# Designing an antibody Fv against a HicB-like antitoxin

The target is the HicB-like antitoxin of toxin-antitoxin system domain-containing protein from Enterocloster bolteae.

Target sequence: MTFTYPAVFTPHKNDKGYHVTFPDLQCCEADGPDLEDAVEHAREAAYNWLYLEIEEKTFEFPPQTHMEDIRLEEGEFLKHIMVTVKLLPDND

Starting heavy chain (HC) and light chain (LC), each numbered sequentially: VH: EVQLVESGGGLVQPGGSLRLSCAASGFRFRKYAIHWVRQAPGKGLEWVASIITFNGETYYADSVKGRFTISADTSKNTAYLQMNSLRAEDTAVYYCARGAYFYSSYNLFDYWGQGTLVTVSS VL: DIQMTQSPSSLSASVGDRVTITCRASQSIYYKLAWYQQKPGKAPKLLIYSADRLQSGVPSRFSGSRSGTDFTLTISSLQPEDFATYYCQQSYSTPVTFGEGTKVEIK

The predicted pose of the binder on its target:
Amino acid sequence: MTFTYPAVFTPHKNDKGYHVTFPDLQCCEADGPDLEDAVEHAREAAYNWLYLEIEEKTFEFPPQTHMEDIRLEEGEFLKHIMVTVKLLPDND
Amino acid sequence: EVQLVESGGGLVQPGGSLRLSCAASGFRFRKYAIHWVRQAPGKGLEWVASIITFNGETYYADSVKGRFTISADTSKNTAYLQMNSLRAEDTAVYYCARGAYFYSSYNLFDYWGQGTLVTVSS
Amino acid sequence: DIQMTQSPSSLSASVGDRVTITCRASQSIYYKLAWYQQKPGKAPKLLIYSADRLQSGVPSRFSGSRSGTDFTLTISSLQPEDFATYYCQQSYSTPVTFGEGTKVEIK
Repeated sequence: MTFTYPAVFTPHKNDKGYHVTFPDLQCCEADGPDLEDAVEHAREAAYNWLYLEIEEKTFEFPPQTHMEDIRLEEGEFLKHIMVTVKLLPDND
Repeated sequence: EVQLVESGGGLVQPGGSLRLSCAASGFRFRKYAIHWVRQAPGKGLEWVASIITFNGETYYADSVKGRFTISADTSKNTAYLQMNSLRAEDTAVYYCARGAYFYSSYNLFDYWGQGTLVTVSS
Repeated sequence: DIQMTQSPSSLSASVGDRVTITCRASQSIYYKLAWYQQKPGKAPKLLIYSADRLQSGVPSRFSGSRSGTDFTLTISSLQPEDFATYYCQQSYSTPVTFGEGTKVEIK
């Protein structure tokens, strides 16, 4: 099952790398020393967040917030993060 | 609301054993790690042990390796610290803390219990 | 093992003062540093994570910064309720290590 969520990338002041937050995934955050690592860590964080929802059979997947509704601070930008989580039908 | 409640502290003689419990509620237990952090009277904080509740991985401070064992029962949302071969220098308030997942680790302690006192004395 | 060297060990300040506490890591820990407040007889409380991000519910007078392996906690205008001991903690690797603590006393 594939999920896509917008993620906010906040550059570190006077430094390299980014902190990443997910408006739609509560308590889902990541950080990386460059954009490539920040994206990878963001995908991993979102994967772990969504995996728990599936494993616990809650299936409470938030809808995506529209990108124009996401308020950004100076220097921030958005990327969609896509995550694929394998469904385990023998646990249904 | 996130809660962590320690119990099982008390007075014990050197060489004795004691088992601490950390009862967790208000969050998805398997989504976090549980840590034990101790504070000797009038001293700073010292990390003791960790368990990743999801996969059962454990980590120990050198000062307690071979003497202390951390474990978790996910069906009871409870972590334990089995303390054996206790020494006077193990005297401290023992806190359990929730480790939040962040940047590929669980080493951010976002919630703490109120602590339980362990006194090791002749 | 990563050593965290915290200074000063104690300080006294007046309400309204700007207070600065520093912490140095013995190696690069990137932004993996947290600050905790502990009031007498209470458990520690997370203030700052990722070196400069404010935990939810923490007053905005608290801030953190990083310069290489040097980390700073700042209280912009000290309040009476800020009387406490403050600890830094590296969240980079096990063994998890803390600074020695800084006791802040209100004059």

All structures here are computer models, and the effects on binding are predicted from them rather than measured.

## The loops around target H19 and D31

Round 1. HC Y103 rests against target D31 and H41, while LC R53 hydrogen-bonds to target H19 and forms a salt bridge with E29. What happens with HC Y103S plus LC R53L?

Result: Predicted binding is essentially unchanged, and the parent stays. HC S103 only grazes target C27 and E29, while LC L53 lies against H19. The binder shifts, bringing HC F102 onto target N48 and W49, which may offset the losses.

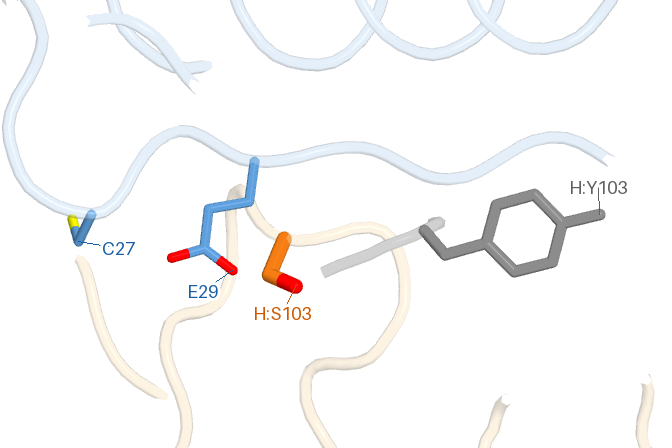
HC Y103S near target C27 and E29, with the old binder overlaid on the new pose (old side chain gray, new orange, target blue). Dashes in these pictures mark polar contacts in a single prediction; some don't hold up in repeat predictions, and the text doesn't count them.

Round 2. LC Y30 hydrogen-bonds to target H12, D31 and the G32 backbone, and packs against G32 and P33. How does LC Y30N fare?

Result: It ranks lower and is dropped. Asparagine makes no lasting contact, probably because it lacks the reach of tyrosine.

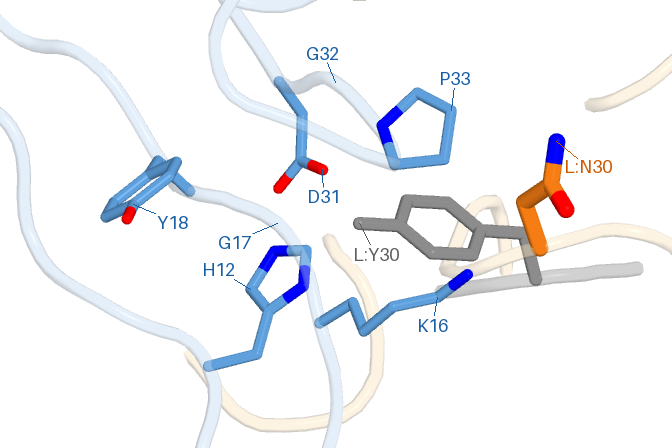
LC Y30N with target H12, D31, G32 and P33.

Round 3. LC R53 engages target H19 and E29. What does LC R53L do on its own?

Result: Predicted binding is sharply reduced, with no reliable pose, so the parent stays. Leucine cannot pair with E29, a plausible cost, although the same mutation is tolerated alongside HC Y103S in the shifted pose of round 1.

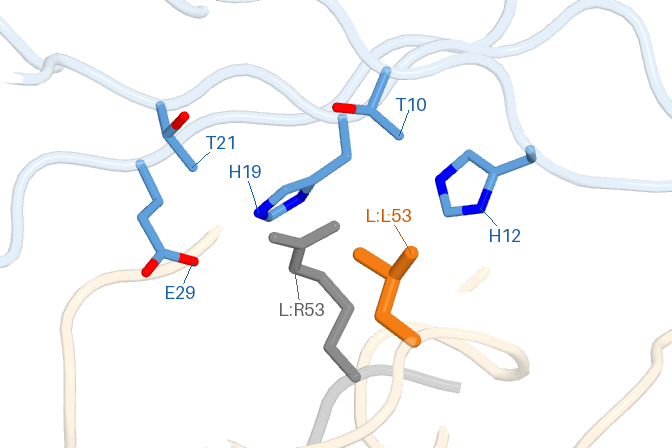
LC R53L with target H19 and E29.

## CDR-H1 and CDR-L1

Round 4. HC K31 lies against the target's helical residues W49 and L52. What follows from HC K31R?

Result: The design ranks higher and becomes the parent. Arginine keeps the packing and adds a hydrogen bond to the target W49 backbone and a salt bridge with E53. Its longer side chain and broad charged tip probably reach partners that lysine misses.

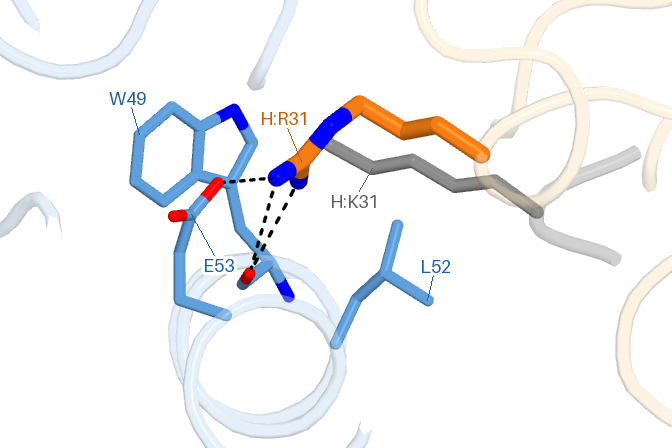
HC K31R with target W49, L52 and E53.

Round 5. LC Y31 touches target H12 and hydrogen-bonds to D15. What is the effect of removing its hydroxyl with LC Y31F?

Result: The ranking is about level, and the mutation is not kept. Phenylalanine packs against target H12, D15 and K16. LC D52 gains a hydrogen bond to H12 while LC Y30 loses its bonds to D31 and G32, apparently an even trade.

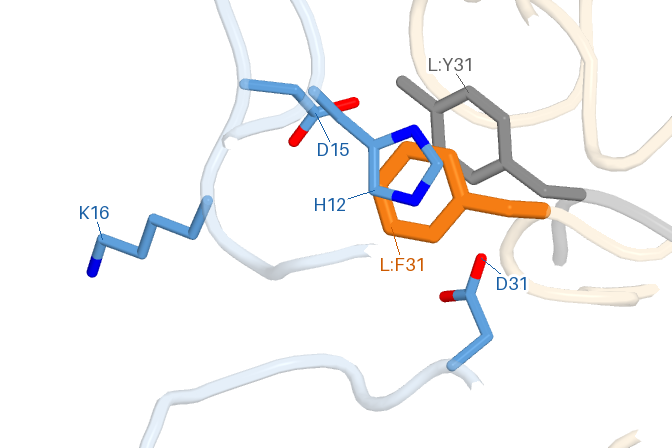
LC Y31F with target H12, D15 and K16.

Round 6. HC R30 forms salt bridges with target E55 and E56, HC R31 pairs with E53, and both touch L52. How does HC R30K with HC R31T compare?

Result: It ranks far lower and is discarded. The binder cannot be placed with confidence. Weaker pairing with the acidic helix is a likely cause, though neither mutation can be singled out.

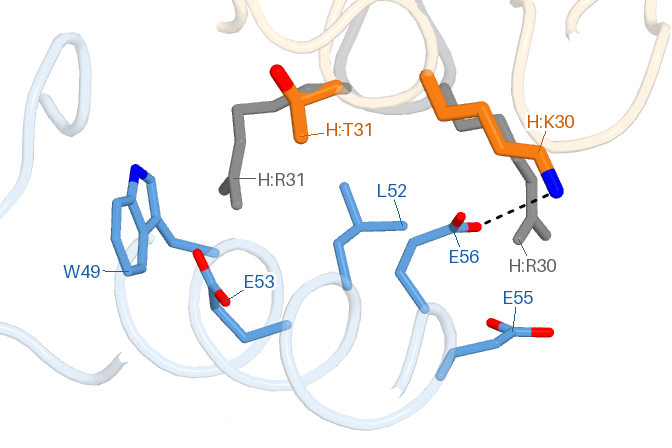
HC R30K and HC R31T with target W49, L52, E53, E55 and E56.

## CDR-H3 and the light-chain face

Round 7. HC Y103 leans on target D31, and LC S50 only brushes H19 and D31. What do HC Y103K and LC S50N do together?

Result: Predicted binding is reduced, so neither is kept. LC N50 hydrogen-bonds to target H19 and D31, but HC K103 finds no stable partner. The pose shifts and HC Y101 leaves target A45 and N48, losses that may outweigh the new bonds.

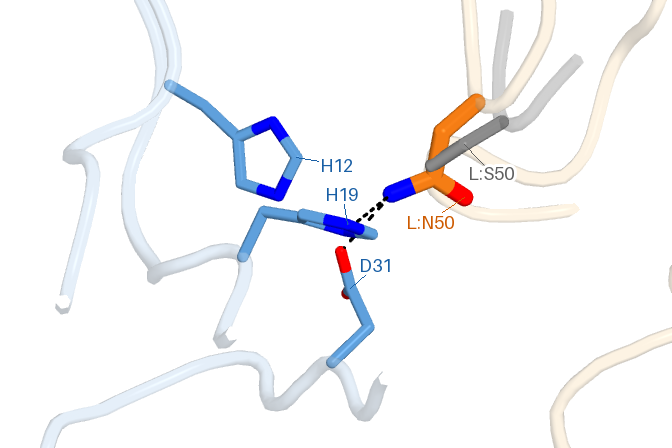
LC S50N with target H12, H19 and D31.

Round 8. HC S104 hydrogen-bonds to target E44, and LC Y31 contacts H12 and D15. What about HC S104I with LC Y31T?

Result: The pair ranks far below the parent, gives no dependable pose and is dropped. Isoleucine has no hydroxyl for E44 and threonine has no ring for H12; either could be responsible.

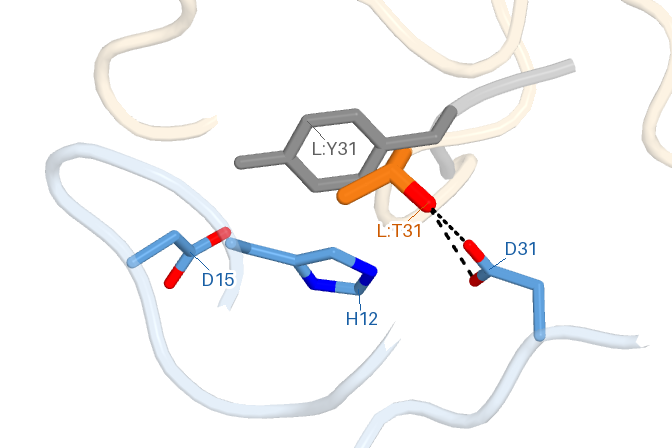
LC Y31T with target H12, D15 and D31.

Round 9. LC S91 has no consistent contact with the target. Does LC S91D change anything?

Result: Predicted binding is about the same, and the parent stays. Aspartate also makes no lasting contact, which may be why its charge is tolerated.

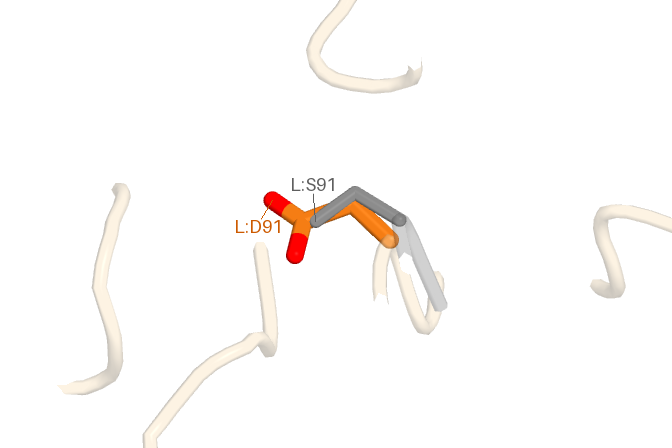
LC S91D, with no target residue close enough to draw.

Round 10. HC Y101 rests on target A45 and hydrogen-bonds to N48, while the framework residue LC Y49 bonds to target E29. How do HC Y101R and LC Y49H fare?

Result: Predicted binding is greatly reduced, and both are rejected. With no trustworthy pose to inspect, the inference is only that at least one tyrosine suits its site better than its replacement.

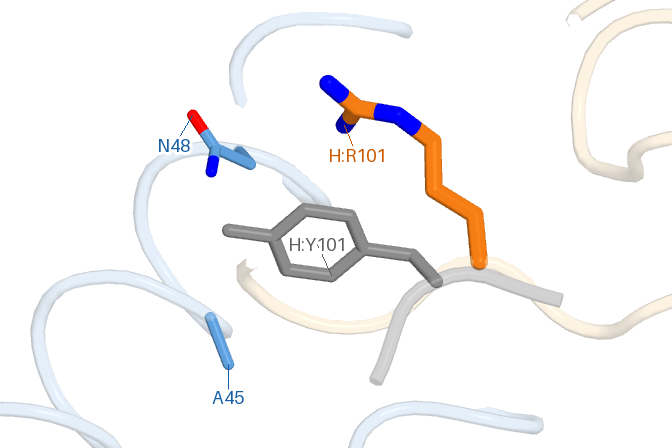
HC Y101R with target A45 and N48.

Round 11. LC Y31 contacts target H12 and D15, and LC S50 sits at the edge of H19 and D31. What happens when LC Y31F is paired with LC S50T?

Result: Predicted binding is improved, making this the new parent. LC F31 behaves as in round 5, while LC T50 hydrogen-bonds to target H19 and packs against D31. LC Y49 also reaches H19. Since LC Y31F alone is neutral, threonine appears to make the difference in this pairing, perhaps because its extra methyl group fills space.

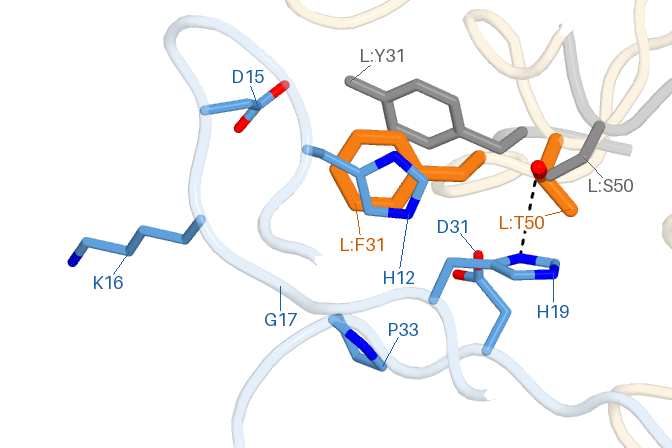
LC Y31F and LC S50T with target H12, D15, K16, H19 and D31.

Round 12. HC Y103 now spans target D31, G32, P33 and H41, and LC F31 covers H12, D15 and K16. What comes of HC Y103F with LC F31L?

Result: The variant ranks lower and is set aside. HC F103 retains only target D31, LC L31 loses K16, and LC D52 lets go of H12. Both replacements are smaller, so thinner packing is a plausible explanation.

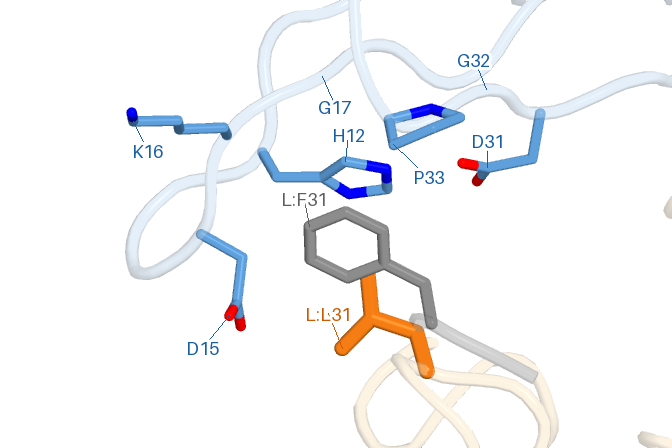
LC F31L with target H12, D15 and K16.

Round 13. HC A100 has no regular target partner, and LC Y30 now touches only target P33. How does HC A100S plus LC Y30D compare?

Result: It ranks higher and takes over as parent. HC S100 makes no stable contact and LC D30 still touches P33, so the contacts do not explain the gain. Unlike in round 2, the tyrosine has no hydrogen bonds to the target left to lose, which may make it easier to replace.

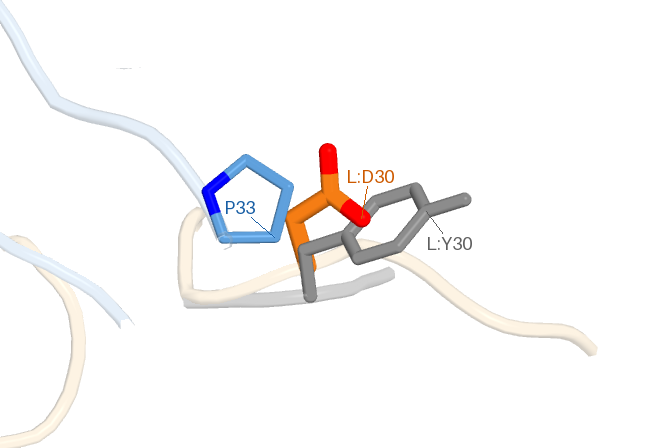
LC Y30D with target P33.

Round 14. HC Y101 holds target A45 and N48, and LC D52 hydrogen-bonds to H12. What do HC Y101H and LC D52S bring?

Result: Predicted binding is much reduced, and the parent stands. In a shifted pose, HC H101 merely skims target C27, LC S52 disengages, and HC F54 leaves target Y51 and E55. Either original residue may help hold the binder's orientation.

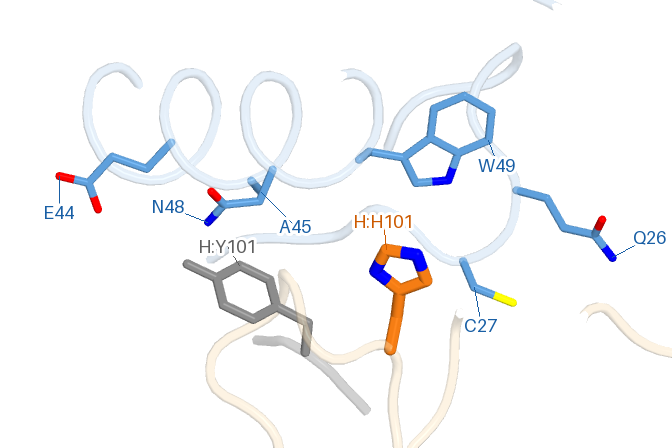
HC Y101H with target C27, A45 and N48.

## The margins of the interface

Round 15. Neither HC I34 nor LC V96 consistently touches the target. What is the effect of HC I34M with LC V96A?

Result: The ranking barely moves, and neither is adopted. The new residues also lack lasting contacts. HC S104 loses its hydrogen bond to target E44 at no evident cost, suggesting that losing this bond would not alone explain round 8.

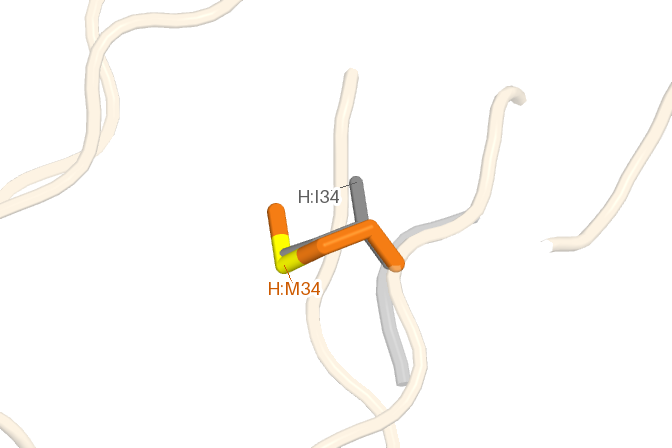
HC I34M, with no target residue near enough to show.

Round 16. HC N55, in CDR-H2, has no settled target contact. What does the larger side chain of HC N55Y do?

Result: Predicted binding is effectively unchanged, so the parent remains. The ring only brushes target N48 and Y51, while polar contacts to target E55, N48 and E44 disappear elsewhere. The added bulk seems to find little to grip.

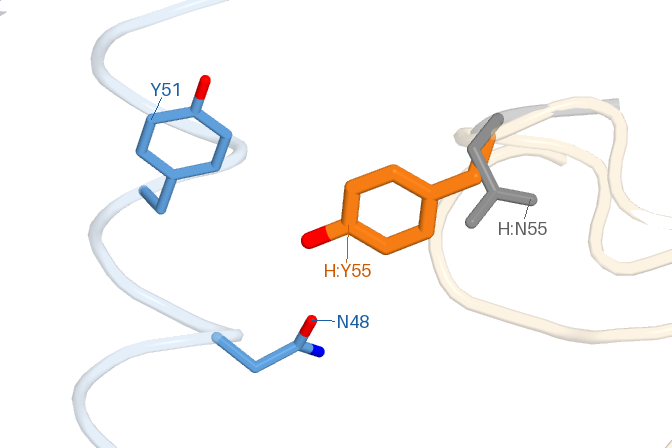
HC N55Y with target N48 and Y51.

## Across the target's helix and strands

Round 17. HC R31 engages target W49, L52 and E53, while LC R53 now simply rests against H19. How do HC R31V and LC R53Y fare?

Result: They rank far lower and are dropped. HC V31 keeps only target L52, while LC Y53 packs against T10 and H19. Losing the polar contacts gained in round 4 probably contributes, but the two mutations are not tested separately.

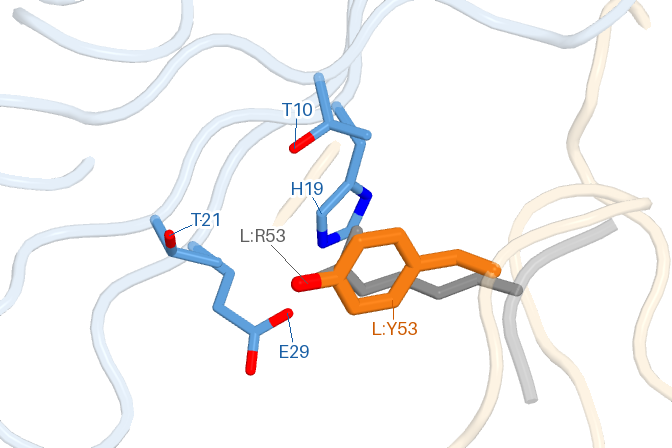
LC R53Y with target T10, H19, T21 and E29.

Round 18. HC Y101 contacts target A45 and N48, while LC Y49 lies against H19 and hydrogen-bonds to E29. What happens with HC Y101L plus LC Y49W?

Result: Predicted binding is strongly reduced, and the parent is retained. HC L101 loses its hold on the target, and LC W49 packs against H19 and E29 without the hydrogen bond. A ring bearing a hydroxyl probably matters at one or both sites.

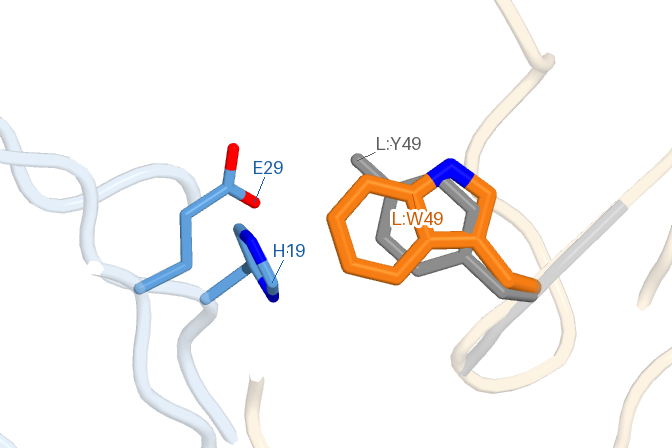
LC Y49W with target H19 and E29.

## The whole interface

The best design comes from round 13 and carries HC K31R, HC A100S, LC Y30D, LC Y31F and LC S50T. It ranks far higher than the start, and its interface is predicted with confidence.

Final sequence: VH: EVQLVESGGGLVQPGGSLRLSCAASGFRFRRYAIHWVRQAPGKGLEWVASIITFNGETYYADSVKGRFTISADTSKNTAYLQMNSLRAEDTAVYYCARGSYFYSSYNLFDYWGQGTLVTVSS VL: DIQMTQSPSSLSASVGDRVTITCRASQSIDFKLAWYQQKPGKAPKLLIYTADRLQSGVPSRFSGSRSGTDFTLTISSLQPEDFATYYCQQSYSTPVTFGEGTKVEIK

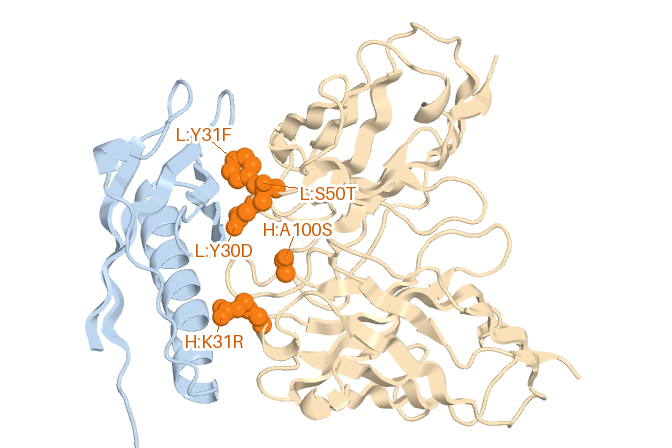
The final complex, with the target pale blue, the binder pale orange and side chains that differ from the start as orange spheres.

Along the target's helix, the predictions favor arginines at HC 28, 30 and 31 facing E53, E55 and E56, with the clearest evidence at HC 31. Nearby, the ring of HC F54 covers target Y51 and L52.

In CDR-H3, they favor keeping the aromatics: HC Y101 on target A45 and N48, HC F102 across H19 and E29 to D31, and HC Y103 on H41. The small, polar HC S104 meets target E44.

On the light chain, they favor a ring at LC 31 against target H12 and D15, tyrosine at LC 49 for E29, and threonine at LC 50 against H19 and D31. LC D52, R53 and R66 meet target H12, H19 and D15 respectively, while the preference at LC 30 seems to depend on its neighbors.

The predictions argue against shortening the arginines at HC 30 and 31, introducing LC R53L alone, or replacing HC Y101. Every HC Y101 replacement ranks far lower, though each comes with a second mutation. Overall, they favor long, positive side chains on the acidic helix and close aromatic packing beside it.